The starting design is a 65-residue minibinder that lies against a DUF488 domain-containing protein from Candidatus Bipolaricaulota. The structures and binding effects described here are plausible, but all are computed and none is measured.

The target sequence is: MALRQTYLSMKSKLPPGAETVLVMRGRGNDDLAPAEELFHEFSELKGEFVPGCGYPSAIHYAWEKSDYERRFRSQIRANPRALARLKELADRATTRDIFLICYEGEDKPCHRHLLLEIAQEEFGAIVDPRPFRPAGDPNSP

The starting binder sequence is: QHHHLFRRRAGLSPREQAADRELEQVLLRNGYDEEVVAAATRRILGVSAKEAYRYVQYLRLRVPQ

A model of the two together, with the target as the first chain:
Amino acid sequence: MALRQTYLSMKSKLPPGAETVLVMRGRGNDDLAPAEELFHEFSELKGEFVPGCGYPSAIHYAWEKSDYERRFRSQIRANPRALARLKELADRATTRDIFLICYEGEDKPCHRHLLLEIAQEEFGAIVDPRPFRPAGDPNSP
Amino acid sequence: QHHHLFRRRAGLSPREQAADRELEQVLLRNGYDEEVVAAATRRILGVSAKEAYRYVQYLRLRVPQ
Repeated sequence: MALRQTYLSMKSKLPPGAETVLVMRGRGNDDLAPAEELFHEFSELKGEFVPGCGYPSAIHYAWEKSDYERRFRSQIRANPRALARLKELADRATTRDIFLICYEGEDKPCHRHLLLEIAQEEFGAIVDPRPFRPAGDPNSP
Repeated sequence: QHHHLFRRRAGLSPREQAADRELEQVLLRNGYDEEVVAAATRRILGVSAKEAYRYVQYLRLRVPQ
């Protein structure tokens, strides 16, 4: 059992007993979501993306141009409520799978992956960052 | 941030209401994928990329998960 991740369209395919935590802004876990300033800058930058500029998507462009990874990691580590929430999730993940959920599929950068890394680094959380694959997936071991 | 899209919702024409319903279905059918929905929003509503991404965020908040 581990702290894990998936995205919203996969949520209905999770096994019974899986706990889900929505980490996008406005869904009850805002301390684990990007702060409002970063969120709005990221959104505006997506609208400035021009195909062919050297980035594979608007999200990749906005992620790099906002310095998202550094800013988000700093936000979480500077917020005692965010750290307390992550510790609570890390402790519970020893007895059940807990899935951090945002909108972005597996081919896009997303803050949910940074949350797994921070939980592991700060609290020794057991994390499984691999994409969730529903039962009957021929690539499942 | 301006709120032109939100202001228009209050007084939408039948054609605008139909476009909004279509974009909601595109969102649901495509797993809330913002790039697909933003492209559809630009095509159907004729808005800028910035307005389209703002509209996607609006739809994501409005439509239940």

Most contacts come from the binder's third helix. Its A49, K50 and Y53 rest on target G47, while K50 and R54 form salt bridges with target E48 and E44. Farther along, Q57 touches target F39, R60 lies on target Y103 and pairs with target E104, and the backbones of R60 and L61 hydrogen-bond to target R27. In the second helix, E34 pairs with target K46, and the binder's loop residues Y32 and Q65 both reach target L8. Mutations always refer to the binder, and each mutant is compared with the parent, the best design so far.

K50H is predicted to be neutral for binding. The lysine's salt bridge to target E48 goes, but histidine stays against target G47 and E48 and hydrogen-bonds to the backbone of target E44. Binder Q65 also loses its hydrogen bond to target R27. Gains and losses seem to cancel, and the parent keeps K50.

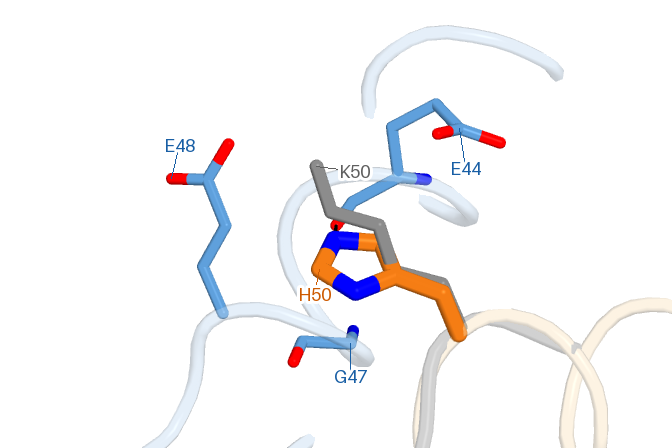
K50H beside target E44, G47 and E48, with the old side chain gray, the new one orange and target residues blue. Only one of the repeated predictions is pictured each time, with dashes for its possible hydrogen bonds; the text counts only contacts that most of the models share.

K50H/R54N/L61D, within the binder's binding region, is predicted to disfavor binding to the target. No reliable placement emerges. Since K50H alone is tolerated, suspicion falls on the other mutations or the combination: R54N removes the charge that pairs with target E44, and L61D puts a carboxylate in place of a hydrophobic side chain.

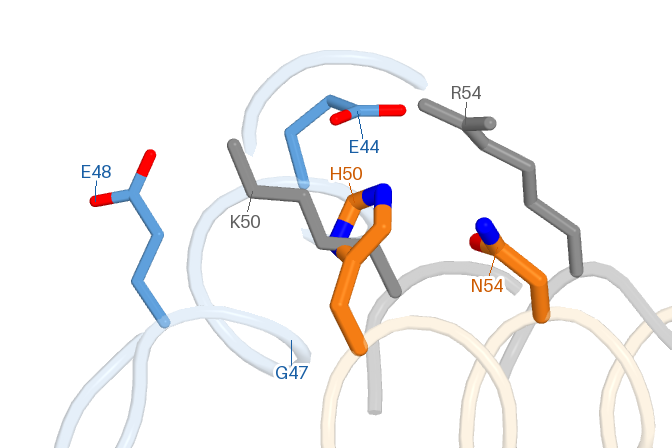
K50H and R54N with target E44, G47 and E48.

Versus the parent, the Q1I/A49D/R60Q mutant is predicted to be a much weaker binder. Its position on the target is uncertain. Binder Q1 has no steady contact to lose, but A49D brings a charge to a small residue resting on target G47, and R60Q removes the positive partner of target E104. Either could be costly.

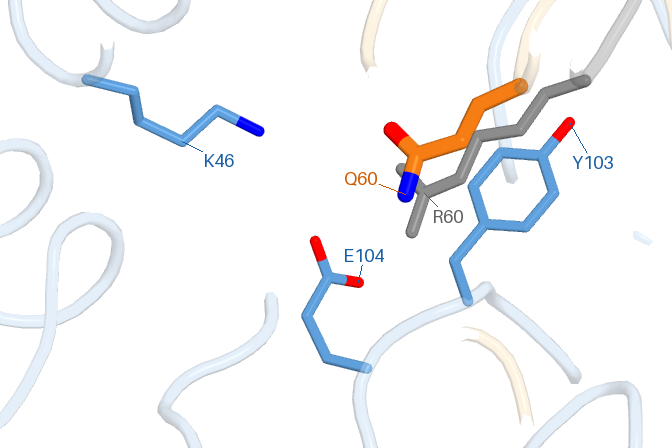
R60Q with target K46, Y103 and E104.

R60F is computed to be unfavorable for binding. The model no longer settles on a binding mode. Phenylalanine could in principle stack on target Y103, but it lacks arginine's flexible reach and its charge for target E104, so a hydrophobic ring alone appears to be a poor substitute.

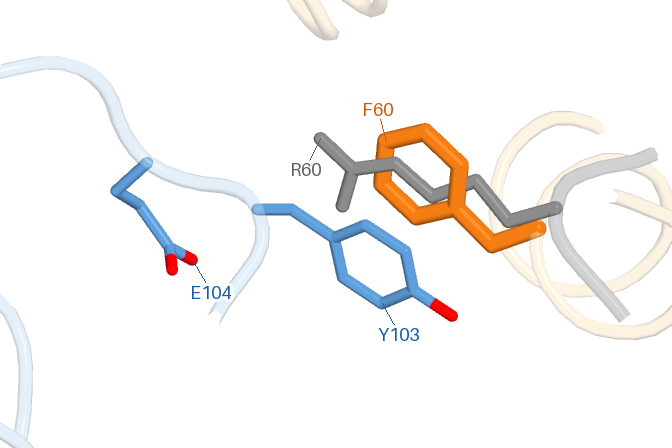
R60F with target Y103 and E104.

E51T/Q57D is predicted to favor binding to the target. Position 51 makes no steady contact with either side chain. At position 57, aspartate keeps glutamine's contact with target F39 and adds a hydrogen bond to target S43 and a salt bridge to target K46, although binder R54 loses its pairing with target E44. A short acid suits a neighboring hydroxyl and amine, making Q57D the likelier contributor, though it is not tested alone. Both mutations pass into the parent.

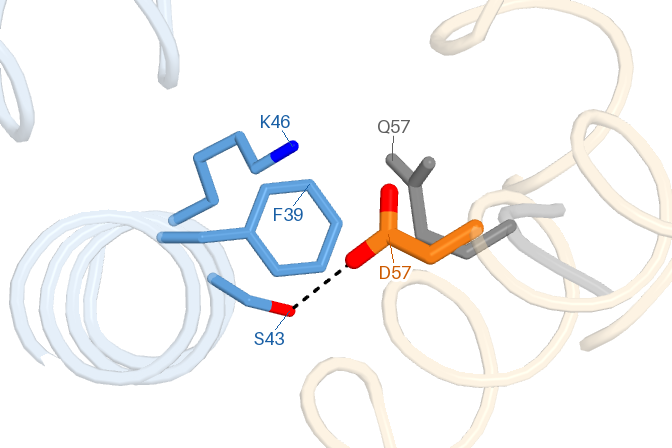
Q57D with target F39, S43 and K46.

Against this new parent, the R29D/G31N/L61I mutant is expected to be the stronger binder. Position 29, in the first helix, stays clear of the target. In the following loop, asparagine packs on target S9, which glycine only grazes. L61 in this parent merely brushes the target's R25–R27 loop, whereas I61 makes the backbone hydrogen bond to target R27 and packs on target F39, a natural partner for a branched hydrocarbon. The credit cannot be divided, and all three are carried forward.

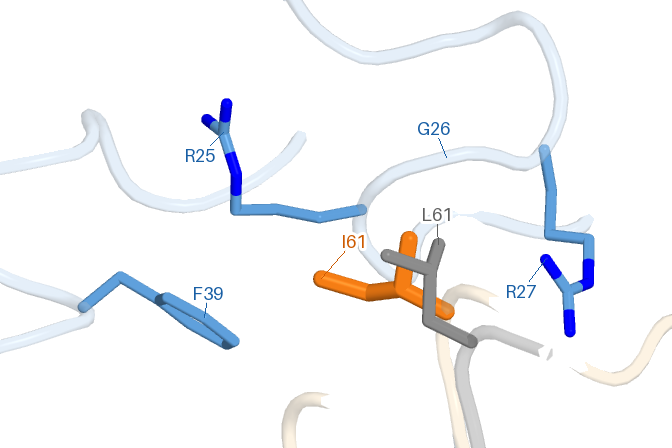
L61I with target R25, G26, R27 and F39.

E35Y/D57I is predicted to be strongly unfavorable for binding. It yields no dependable complex. Isoleucine might suit target F39, but it cannot reproduce aspartate's polar bonds to target S43 and K46. Tyrosine also adds bulk where binder E35 just skims target A58, so the cause could lie at either site.

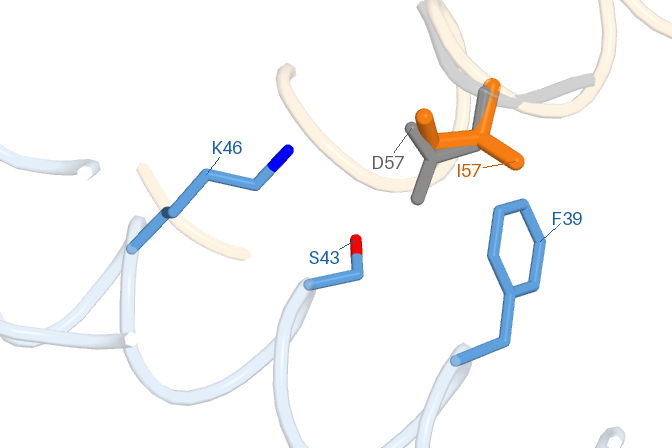
D57I, laid onto the parent's pose, with target F39, S43 and K46.

E34D, in the binder's second helix, is computed to favor binding to the target. The shorter acid keeps the salt bridge to target K46 and the contact with target I59, and remains near the like charge of target E104. It no longer packs on that lysine, and salt bridges disappear between binder D57 and target K46 and between binder R60 and target E104. The contacts do not explain the gain, though a shorter side chain may pay less to be held in place. D34 joins the parent.

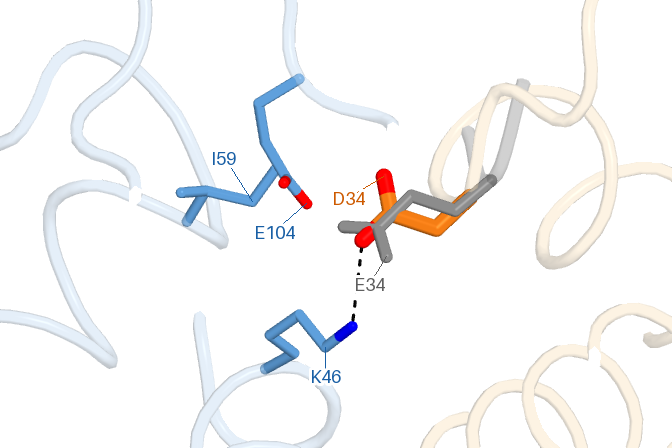
E34D with target K46, I59 and E104.

Relative to the updated parent, the Q65W mutant is predicted to bind far more weakly. The binder's terminal glutamine touches only target L8, while tryptophan spreads over target L8, K11, L22 and R27, and binder R60 regains its salt bridge to target E104. These additions do not account for the decline, and they warn against judging a design by how much it touches.

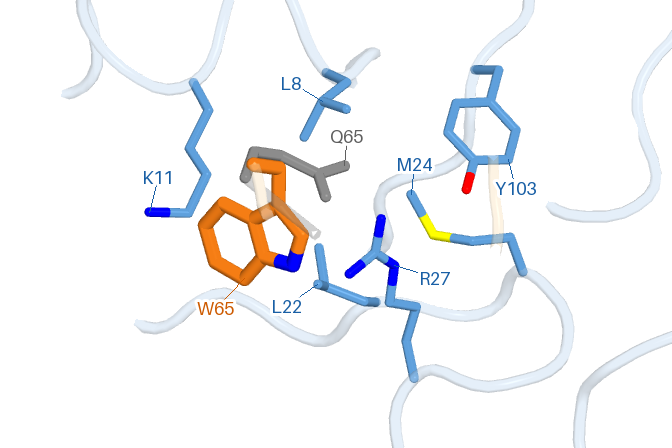
Q65W with target L8, K11, L22, M24, R27 and Y103.

R54M/R60H/P64R is expected to be very unfavorable for binding. No trustworthy orientation is found. Binder R54 and P64 are only marginally in contact in the parent, but histidine at 60 shortens a side chain that lies on target Y103. P64R also replaces a rigid residue with a positive one near target R27, which may add repulsion.

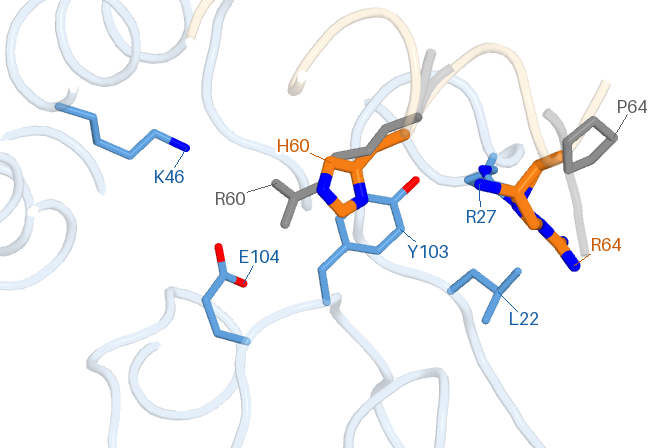
R60H and P64R with target L22, R27, K46, Y103 and E104.

D34N, at the interface, is predicted to disfavor binding to the target. The amide still touches target I59, and its backbone hydrogen-bonds to target E104, but the salt bridge to target K46 becomes a simple hydrogen bond. The adjacent binder loop shifts too: N31 moves from target S9 to Y103, and Y32 leaves target L8 and Y103 for Y7 and G105. Aspartate and asparagine are nearly the same size, so the charge is probably worth keeping despite the nearby target E104.

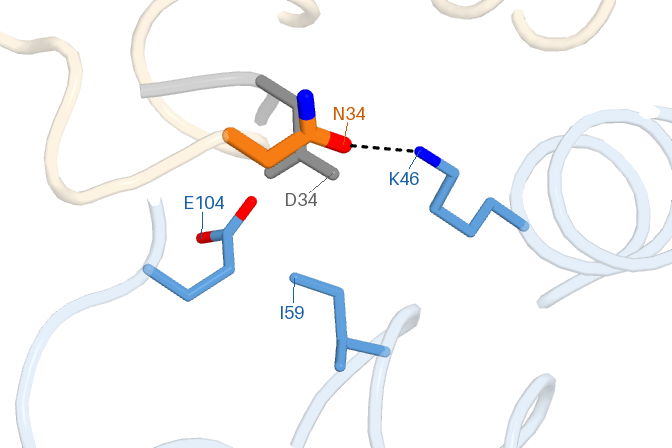
D34N with target K46, I59 and E104.

Compared with the parent, the D34S/R60K mutant is modelled as a much weaker binder. It has no well-defined seat on the target. Serine gives up the charge that pairs with target K46. Lysine keeps the positive charge at 60 but lacks arginine's flat guanidinium group, which may fit target Y103 better. The effects cannot be separated.

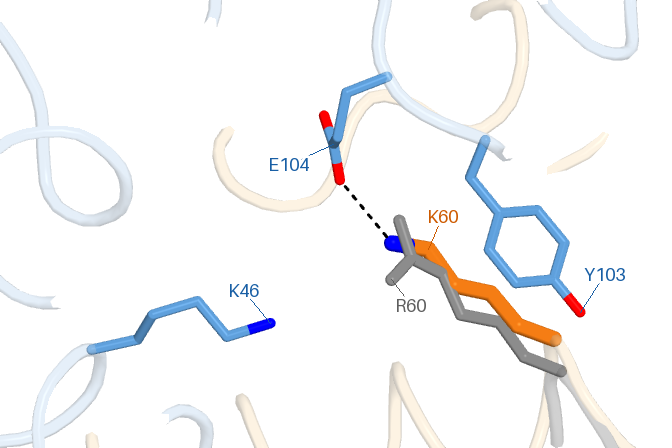
R60K with target K46, Y103 and E104.

A49K/D57S is predicted to be highly unfavorable for binding. The docking becomes ambiguous. A long lysine may crowd the close approach of binder position 49 to target G47, and serine may be too short to span target F39 and S43 as aspartate does.

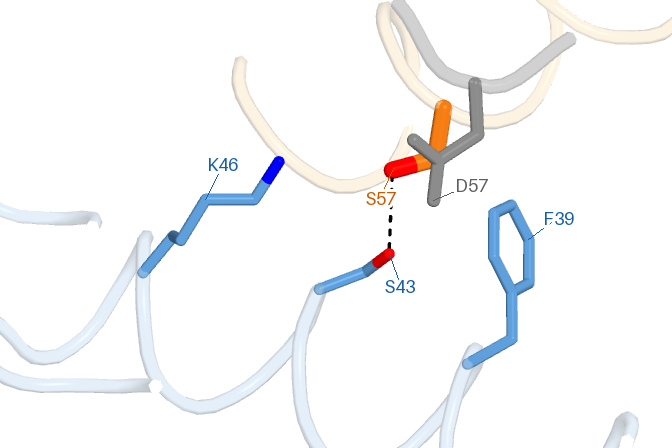
D57S with target F39, S43 and K46.

R60S/Q65F, within the binding region, is computed to disfavor binding to the target. Serine preserves the backbone hydrogen bond to target R27 and still touches target Y103, while phenylalanine reaches beyond target L8 to L22, M24 and R27. The contacts offer no clear cause, but the result agrees with the other replacements of R60 and with the poor showing of tryptophan at 65.

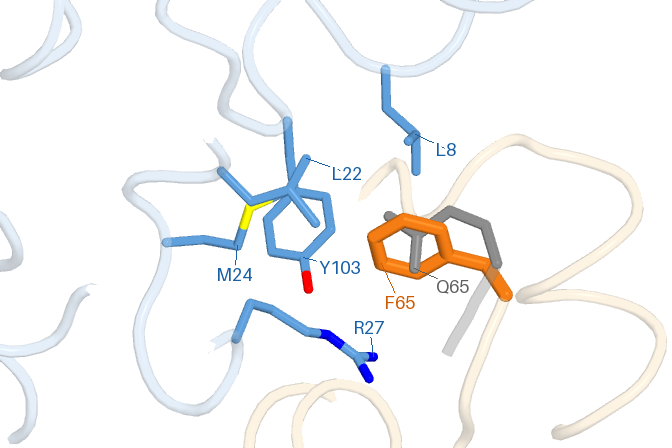
Q65F with target L8, L22, M24, R27 and Y103.

Versus the parent, the K50F/Y53Q mutant is expected to be by far the weaker binder. Its placement is unreliable. K50F removes the salt bridge to target E48, and Y53Q removes the ring covering target K46 and G47. Histidine at 50 is tolerated earlier without that bridge, so losing the tyrosine may matter more, although neither mutation is isolated.

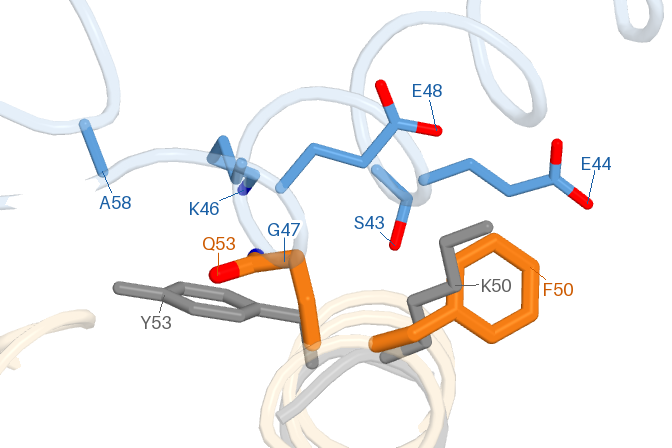
K50F and Y53Q, laid onto the parent's pose, with target S43, E44, K46, G47, E48 and A58.

N31G/D57R/R60L is predicted to be markedly unfavorable for binding. No convincing complex forms in the model. Glycine withdraws the side chain that touches target S9, arginine at 57 brings bulk and positive charge close to target K46, and leucine displaces the arginine on target Y103. Any of these could contribute.

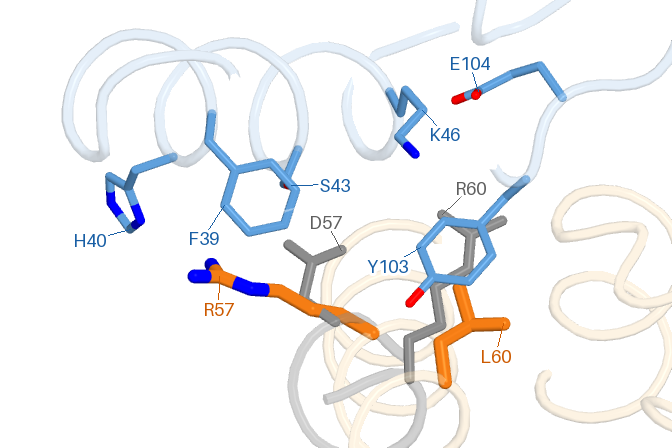
R60L and D57R with target F39, H40, S43, K46, Y103 and E104.

N31S/Q65E, in the binder's contacting loops, is predicted to strongly disfavor binding to the target. Serine barely reaches target S9, and glutamate leaves target L8 for a salt bridge with target K11. Binder Y32 again slips from target L8 and Y103 to Y7, while binder E35 packs on target A58 and binder D57 recovers its bridge to target K46. The added charge pairs apparently cannot offset the lost packing around target L8.

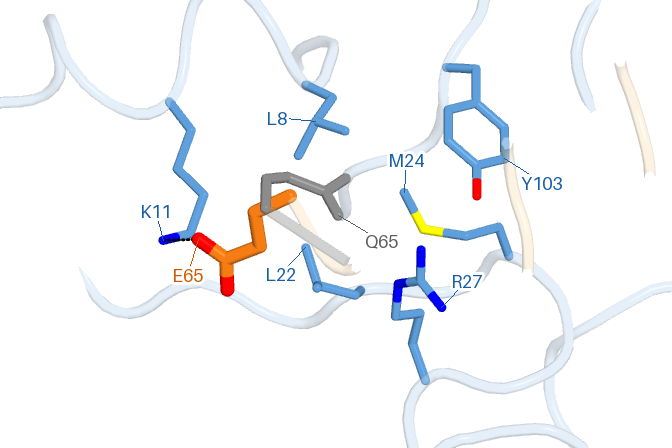
Q65E with target L8, K11, L22, M24, R27 and Y103.

Against the parent, the V63F mutant is computed to be the weaker binder. Valine's backbone hydrogen-bonds to target R27, whereas phenylalanine makes only glancing contact there. The larger side chain finds no new partner and may shift the tail out of bonding position.

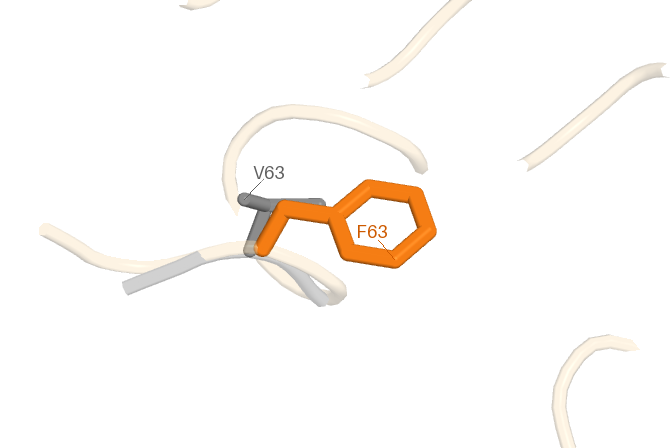
V63F, with no target residue close enough to be drawn.

P64V is predicted to be strongly unfavorable for binding. Proline only brushes target R27, while valine packs on target L8 and R27 and binder Q65 loses its hold on target L8. Binder D57 and R60 regain their salt bridges to target K46 and E104. The contacts alone do not explain so large a drop, but proline may help by restraining the tail.

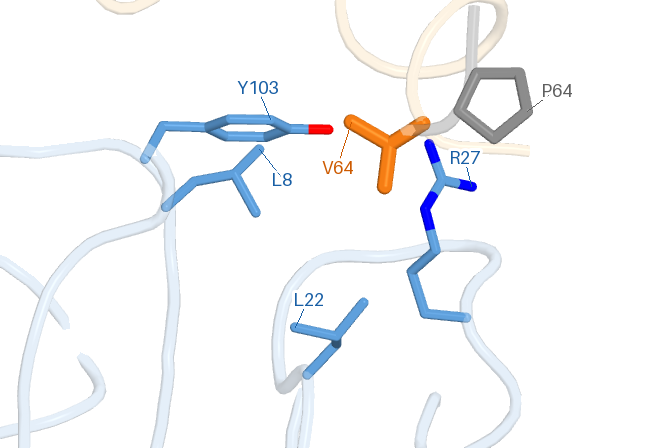
P64V with target L8, L22, R27 and Y103.

The best design overall is therefore R29D/G31N/E34D/E51T/Q57D/L61I, which has a confidently modelled interface and is predicted to bind far better than the starting design.

Its sequence is: QHHHLFRRRAGLSPREQAADRELEQVLLDNNYDDEVVAAATRRILGVSAKTAYRYVDYLRIRVPQ

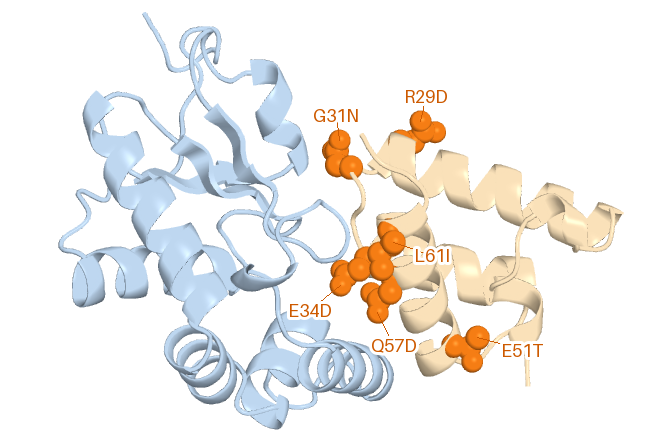
The final complex, with the target pale blue, the binder pale orange and the side chains that differ from the start shown as orange spheres.

For this target, the predictions favor short acids on the binder near target K46. Aspartate at 34 pairs with that lysine and does better than glutamate or asparagine. Aspartate at 57, between target F39 and S43, is also preferred, although its evidence comes from combined mutations. Arginine is favored at 60, on target Y103: every mutant that replaces it fares worse, even though its salt bridge is absent from the best design. Over target G47, the favored arrangement retains a small A49 and an aromatic Y53, with lysine at 50 facing target E48 and histidine an apparent alternative.

Around these positions, the predictions favor N31 against target S9, Y32 against target L8 and Y103, and I61 in a stretch where the backbones of residues 60, 61 and 63 bond to target R27. The tail does best with V63, P64 and Q65 unchanged. The changes to avoid are removing the charge at 34, replacing R60, pulling Y32 away from target L8, and putting bulky hydrophobic residues in the tail, where extra contacts bring no predicted gain in binding.